# Minibinder design review: DUF2489 domain-containing protein

The target is a bacterial DUF2489 domain-containing protein.

Target sequence: MKMSHEEYIEKNRKRAVEIASGMIDGSVHYLEGVIELSSLRFKGCLPEDDSDFIAFSVVASEVDHLPIGASRQYWSKEALEKHELEIQQSIKWAKEVSLSECKSLVARFGA

Starting binder sequence: MRKIAVAFVVRPKDGRVVVKAKVYVDGRIYVVRTYLDTDDPEELLRAAIELLREVLSDEEVSRWNLRPESFKVGKITIAEPV

In silico complex, binder last:
Amino acid sequence: MKMSHEEYIEKNRKRAVEIASGMIDGSVHYLEGVIELSSLRFKGCLPEDDSDFIAFSVVASEVDHLPIGASRQYWSKEALEKHELEIQQSIKWAKEVSLSECKSLVARFGA
Amino acid sequence: MRKIAVAFVVRPKDGRVVVKAKVYVDGRIYVVRTYLDTDDPEELLRAAIELLREVLSDEEVSRWNLRPESFKVGKITIAEPV
């Protein structure tokens, strides 16, 4: 049975709120969250020009060269250690420029 | 009508300032960048406009309300239409 268009949109909005909320409270790794939010932009939950999702896409494109999430399994231990400082600096920067958009997303669509 | 979204990233890099324009058109992202030896908002604005002209027509560039106070090192800027 296919999920209706409206059910699919609602599911993806709910997922986006879950991720953003976890990025705010620290239960979700910030850069992993940004990357997933950026991918959800293309799943119809909001217009593609939505400013919150544009912000997440901007941040995601700035950090997509780093070993984040599942991609870490393809990196040697030495390579992971070499990039750890840059990852931590990127988390700080990402929060500075996009945490308000996480809060906006939760306020717009959260319960 | 196709929707265009424009954002800018201004960050320090290797003792210089990098300005990137990220232009979203029809599900695609175009990224263009330049490097400056200044953090002066007027120079950052000038660089941002030049970057947009690499991807957009002069008419399309004119659709955005770009102001110097929007450009600071360490910030992103989501451009607002005129």

All structures and binding outcomes here are computed, not measured.

## 1. Y24V

In silico, Y24V should sharply lower affinity relative to the starting design. On the binder's second strand, Y24 rests against target helix residues I54 and S57. The valine variant cannot be placed reliably on the target, perhaps because its short side chain does not reach that surface.

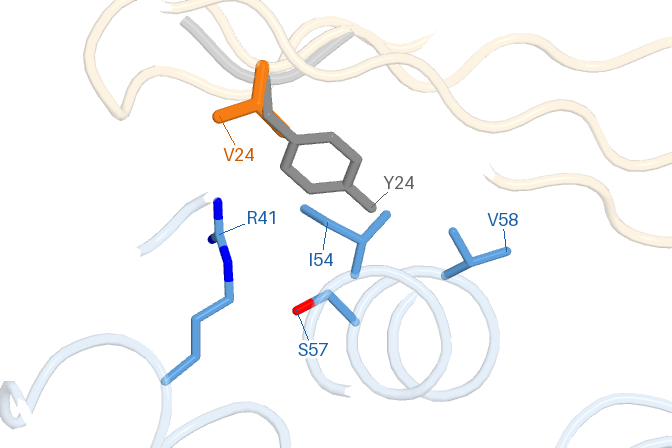
Y24V laid onto the earlier design's pose, with the old side chain gray, the new one orange and target residues R41, I54, S57 and V58 blue. The close-ups each come from a single predicted structure, whose polar contacts are dashed; the text counts only contacts that most of the models share.

## 2. A5G

Assuming the binder acquires A5G, the complex is predicted to be much less stable. A5, on the first strand, lies against target I54. The variant has no dependable pose, but glycine removes the contacting methyl group and may also loosen the strand.

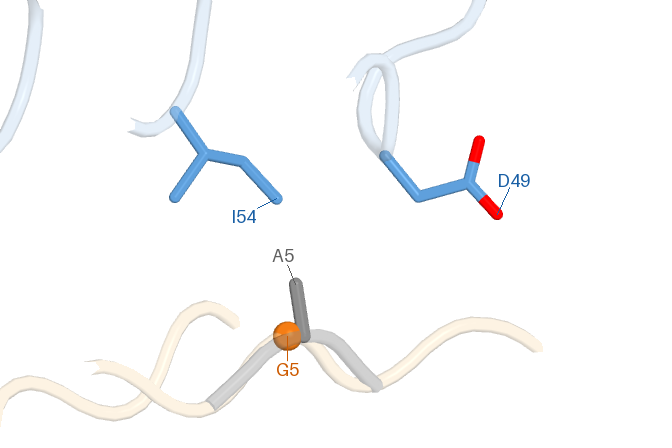
A5G with target residues D49 and I54.

## 3. K75Q

K75Q is probably looser than the best design so far, by prediction. K75, on the binder's fourth strand, only grazes target V97, and the variant's placement is uncertain. So faint a contact does not explain the loss.

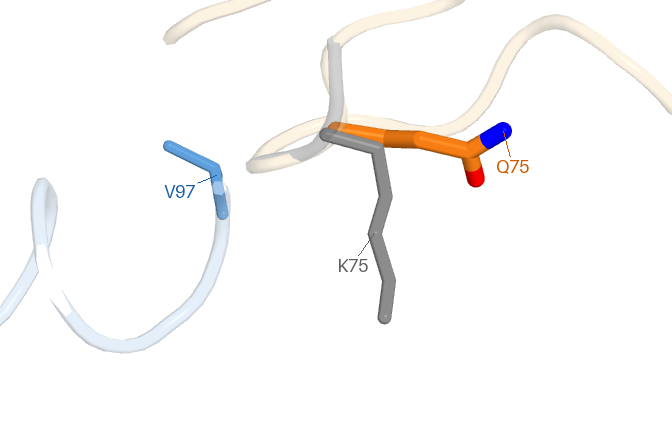
K75Q with target residue V97.

## 4. K20M

My expectation from the modelling is that K20M greatly weakens binding. K20, on the second strand, lies along target E62 and forms a salt bridge with it. Methionine is similarly long but neutral, so the missing charge is a likely cause, although no clear pose emerges.

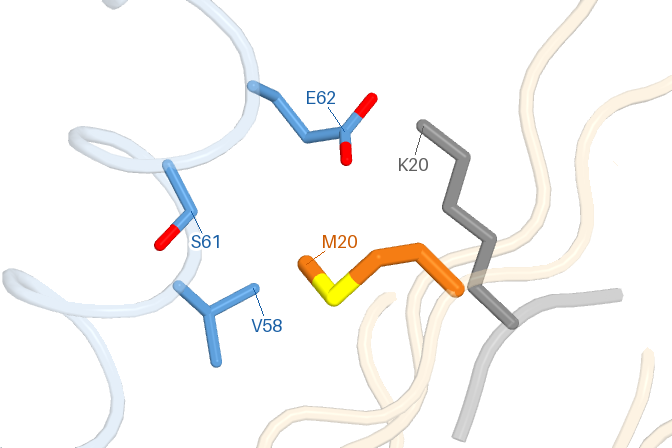
K20M with target residues V58, S61 and E62.

## 5. A7V and I29A

Comment on A7V with I29A: the pair seems to hurt predicted binding badly. A7, on the first strand, skims target I54 and V58, while I29, on the third, skims target S61. Valine may crowd the interface or alanine may remove support, but the pose is unresolved and neither edit is tested alone.

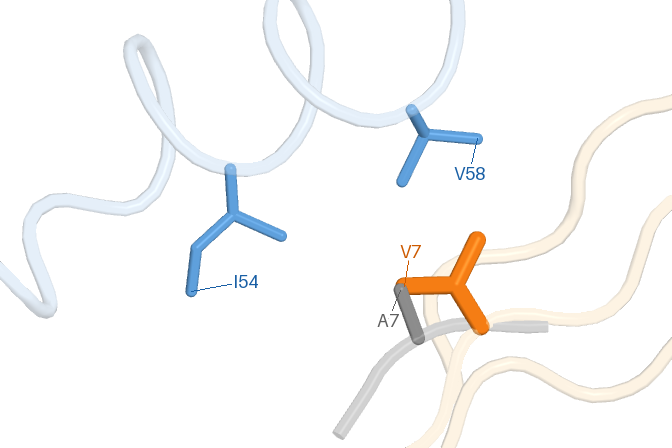
A7V with target residues I54 and V58.

## 6. R11I and K22S

In silico, R11I with K22S should lower affinity. Binder residues R11 and K22 both form salt bridges with target E62. R11 also meets the target's W93, while K22 covers its V58 and hydrogen-bonds to its S61. The variant has no reliable placement. Neither replacement can pair with a negative charge, and either could account for the loss.

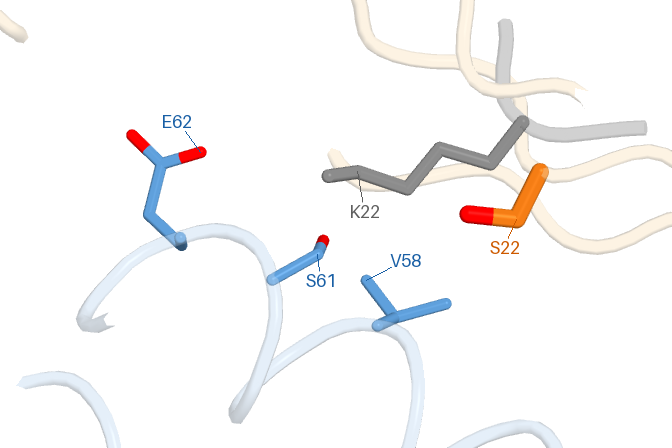
K22S with target residues V58, S61 and E62.

## 7. A5K

If the binder acquires A5K, the complex is expected to be less stable. A long, charged side chain replaces the methyl group against target I54, and the new contacts are uncertain. Together with A5G, this suggests that a small nonpolar side chain suits the spot.

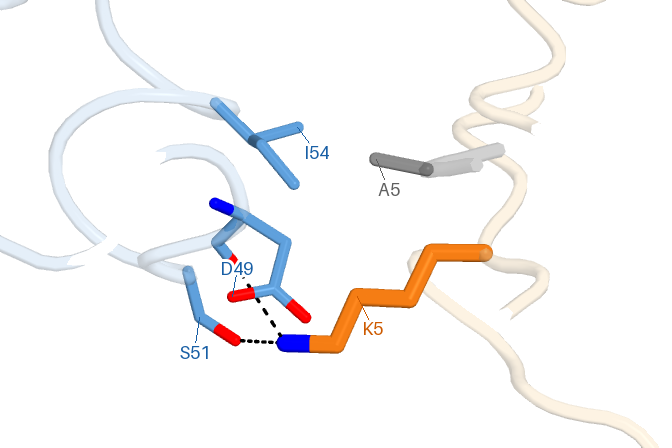
A5K with target residues D49, S51 and I54.

## 8. Y24M

Y24M is modelled as probably looser than the best design so far, which is still the starting sequence. No trustworthy pose results. Methionine is hydrophobic but flexible, and may be a poor substitute for a flat ring against target I54 and S57.

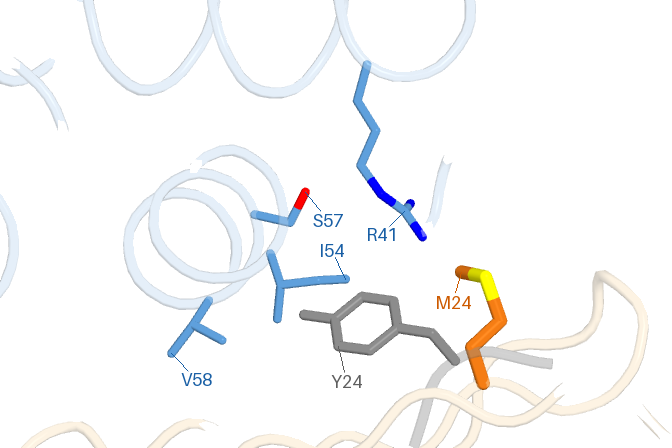
Y24M laid onto the earlier design's pose, with target residues R41, I54, S57 and V58.

## 9. Y24F

My expectation is that Y24F greatly strengthens binding in the model, and it is carried forward. The ring keeps target I54 and S57 and now reaches V58, while binder K22 settles against target S61. Removing the hydroxyl plausibly lets the ring sit against this largely nonpolar patch without the cost of burying a polar group.

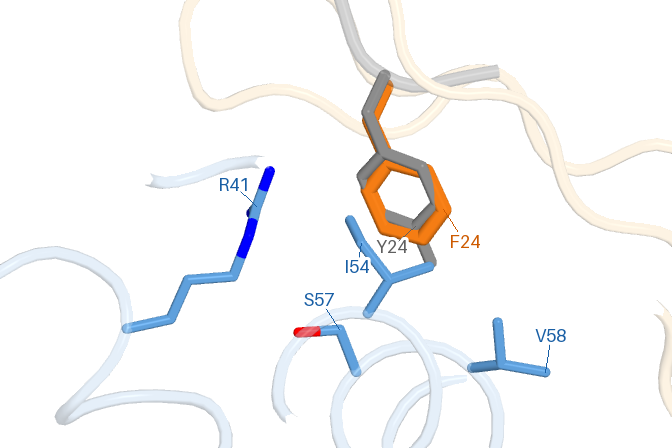
Y24F with target residues R41, I54, S57 and V58.

## 10. I29M and K75H

Comment on I29M with K75H: the pair seems to help predicted binding, and both edits are kept. M29 presses against target S61, which isoleucine only brushes, while H75 stays at the fringe of target V97.

Elsewhere, binder F24 gains target R41, the backbone of binder G74 hydrogen-bonds to target W93, and K22 eases off S61. Methionine's longer reach may contribute, but the credit cannot be divided between the edits.

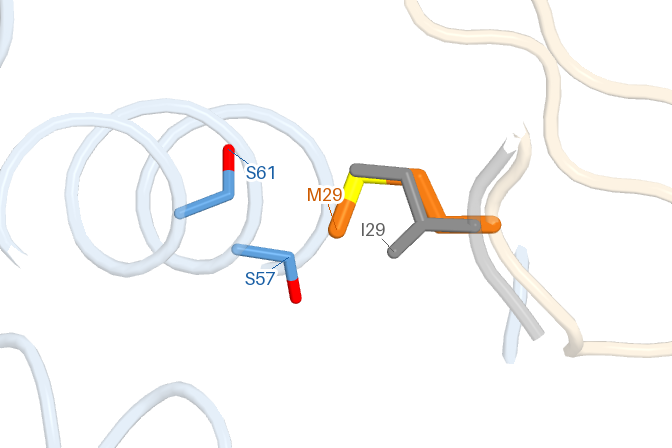
I29M with target residues S57 and S61.

## 11. K22T and G27D

In silico, K22T with G27D should lower affinity substantially. Threonine lacks the length and charge that K22 brings to target V58, S61 and E62. G27 sits in a binder loop near target R41, F42 and E48, where aspartate could strain the turn or repel E48. Without a credible pose, both explanations stay open.

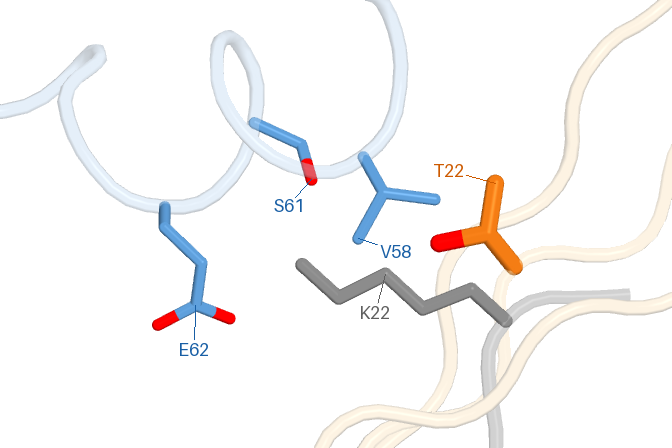
K22T with target residues V58, S61 and E62.

## 12. K22Y and I76L

Assuming the binder acquires K22Y and I76L, the complex is predicted to be more stable, and this becomes the best design so far. Y22 gives up the salt bridge but lies across target V58, S61 and E62, hydrogen-bonding to the latter two. A ring with a polar tip seems suited to this mixed surface.

On the fourth strand, L76 keeps target V58 and V97 but loses A55 and W93. Binder I78 gains target S51, and binder M29 draws back from S61. The benefit belongs to the pair of edits.

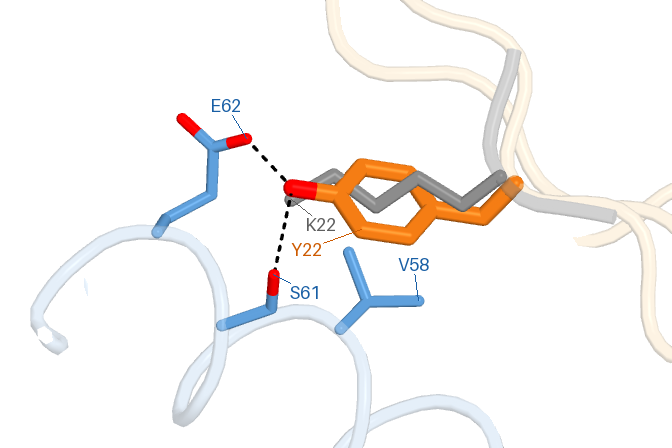
K22Y with target residues V58, S61 and E62.

## 13. V9Y and F24Y

V9Y with F24Y is probably far looser than the best design so far, by prediction. V9, on the first strand, sits against target E62, where tyrosine may be too bulky. F24Y returns the hydroxyl to the ring facing target R41, I54, S57 and V58. The pose is uncertain, though design 9 suggests that this reversal contributes.

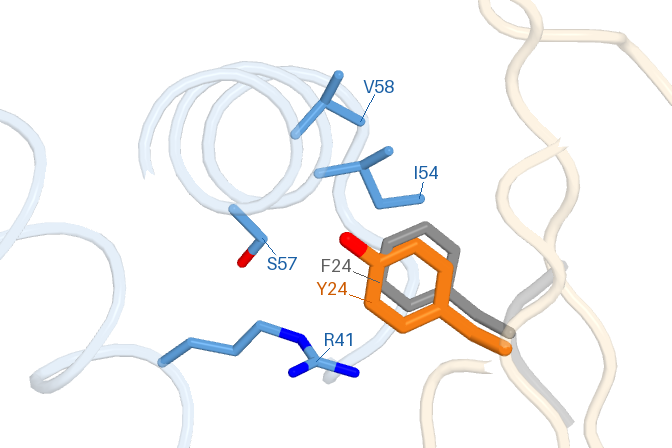
F24Y with target residues R41, I54, S57 and V58.

## 14. R33Q and N65K

My expectation is that R33Q with N65K leaves computed binding about unchanged, and the edits are not kept. Binder position 33 is on the third strand and position 65 is in a loop. Neither has lasting contact with the target before or after, which fits the result.

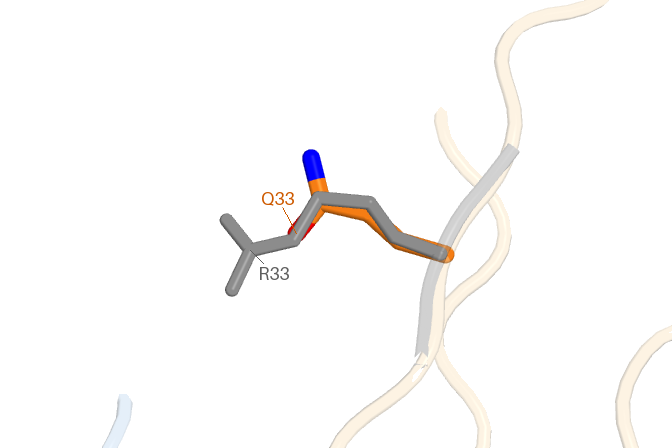
R33Q, with no target residue near enough to be drawn.

## 15. F24A and L76F

Comment on F24A with L76F: the pair seems to hurt predicted binding severely. A24 holds none of the ring's contacts with target R41, I54, S57 and V58, while F76 still meets target V58 and V97.

Binder M29 picks up target I54, but G74 loses its hydrogen bond to target W93 and I78 leaves target S51. The missing ring at 24 is a likely cause, though extra bulk at 76 may also disturb the fourth strand.

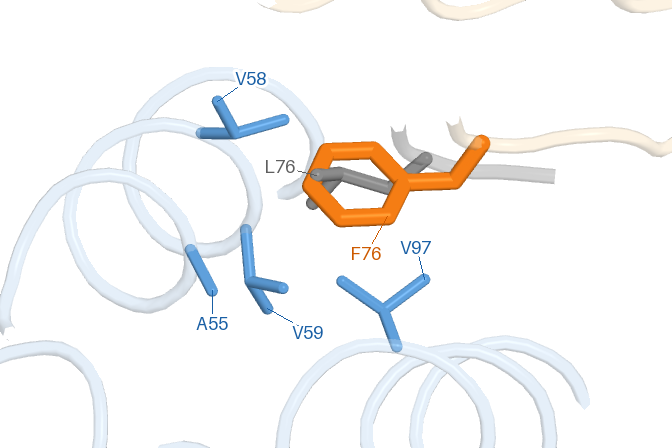
L76F with target residues A55, V58, V59 and V97.

## 16. Y22T

In silico, Y22T should lower affinity steeply. T22 retains target V58 but loses both packing and hydrogen bonds with S61 and E62. A new hydrogen bond from binder K20 to S61 apparently does not compensate. This single edit suggests that position 22 needs reach, consistent with designs 6 and 11.

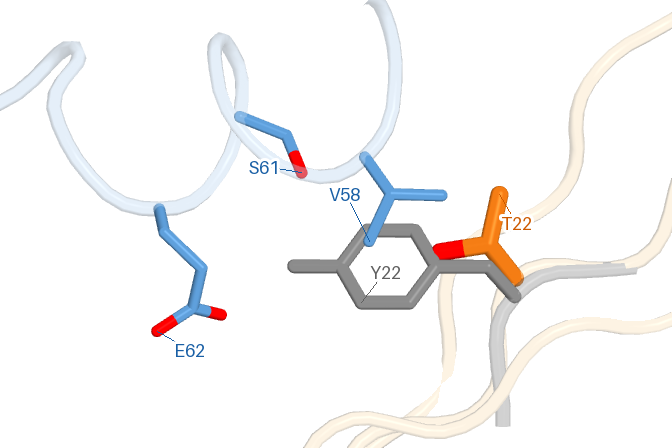
Y22T with target residues V58, S61 and E62.

## 17. K20I and F24Y

If the binder acquires K20I and F24Y, the complex is expected to be far less stable. I20 loses the salt bridge and hardly reaches target E62. Y24 keeps target R41 and I54 and hydrogen-bonds to S57, but no longer packs against S57 or V58.

Binder V9 also leaves E62, and binder Y22 loses its hydrogen bond to target S61. Designs 4 and 9 suggest that both edits carry a cost.

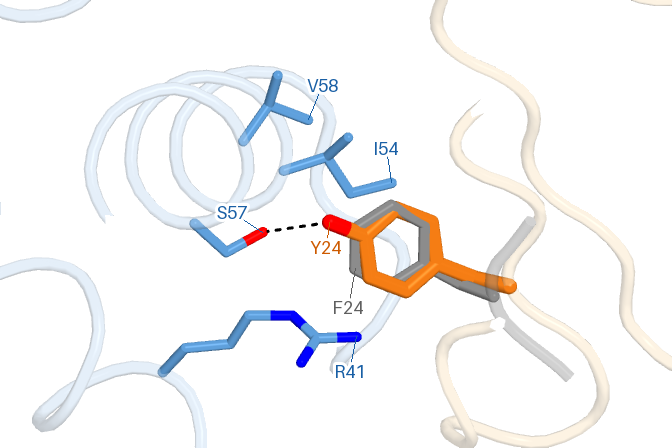
F24Y with target residues R41, I54, S57 and V58.

## What the predictions favor

The best design overall is design 12, which carries K22Y, Y24F, I29M, K75H and I76L. It is predicted to bind far better than the start, with a confidently modelled interface.

Final binder sequence: MRKIAVAFVVRPKDGRVVVKAYVFVDGRMYVVRTYLDTDDPEELLRAAIELLREVLSDEEVSRWNLRPESFKVGHLTIAEPV

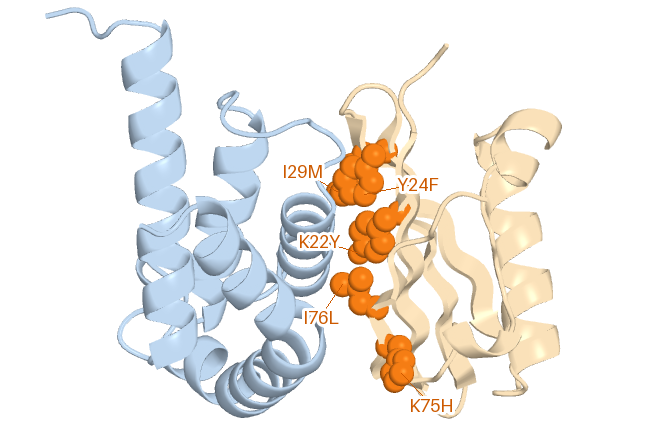
The whole final complex, with the target pale blue, the binder pale orange and side chains that differ from the start as orange spheres.

The predictions favor a binder sheet that covers target I54 and V58 with nonpolar side chains. The clearest preference is phenylalanine at binder position 24, supported by a small alanine at 5. L76 and I78 extend the cover toward target V97, S51 and A55, although leucine's own benefit is not isolated.

Around target S61 and E62, the models favor long side chains with polar ends: K20 and R11 for salt bridges and Y22 for packing and hydrogen bonds, with a compact V9 alongside. The backbones of binder G27 and G74 hydrogen-bond to target R41 and W93, respectively. M29 and H75 are favored as a pair, but neither is a main contact in the final complex.

The predictions argue against adding a hydroxyl or removing the ring at 24, shortening 22, neutralizing 20, placing glycine or lysine at 5, and placing glutamine at 75. Larger side chains at 7, 9 and 76, isoleucine at 11, aspartate at 27 and alanine at 29 also merit caution, though each is seen only alongside another edit.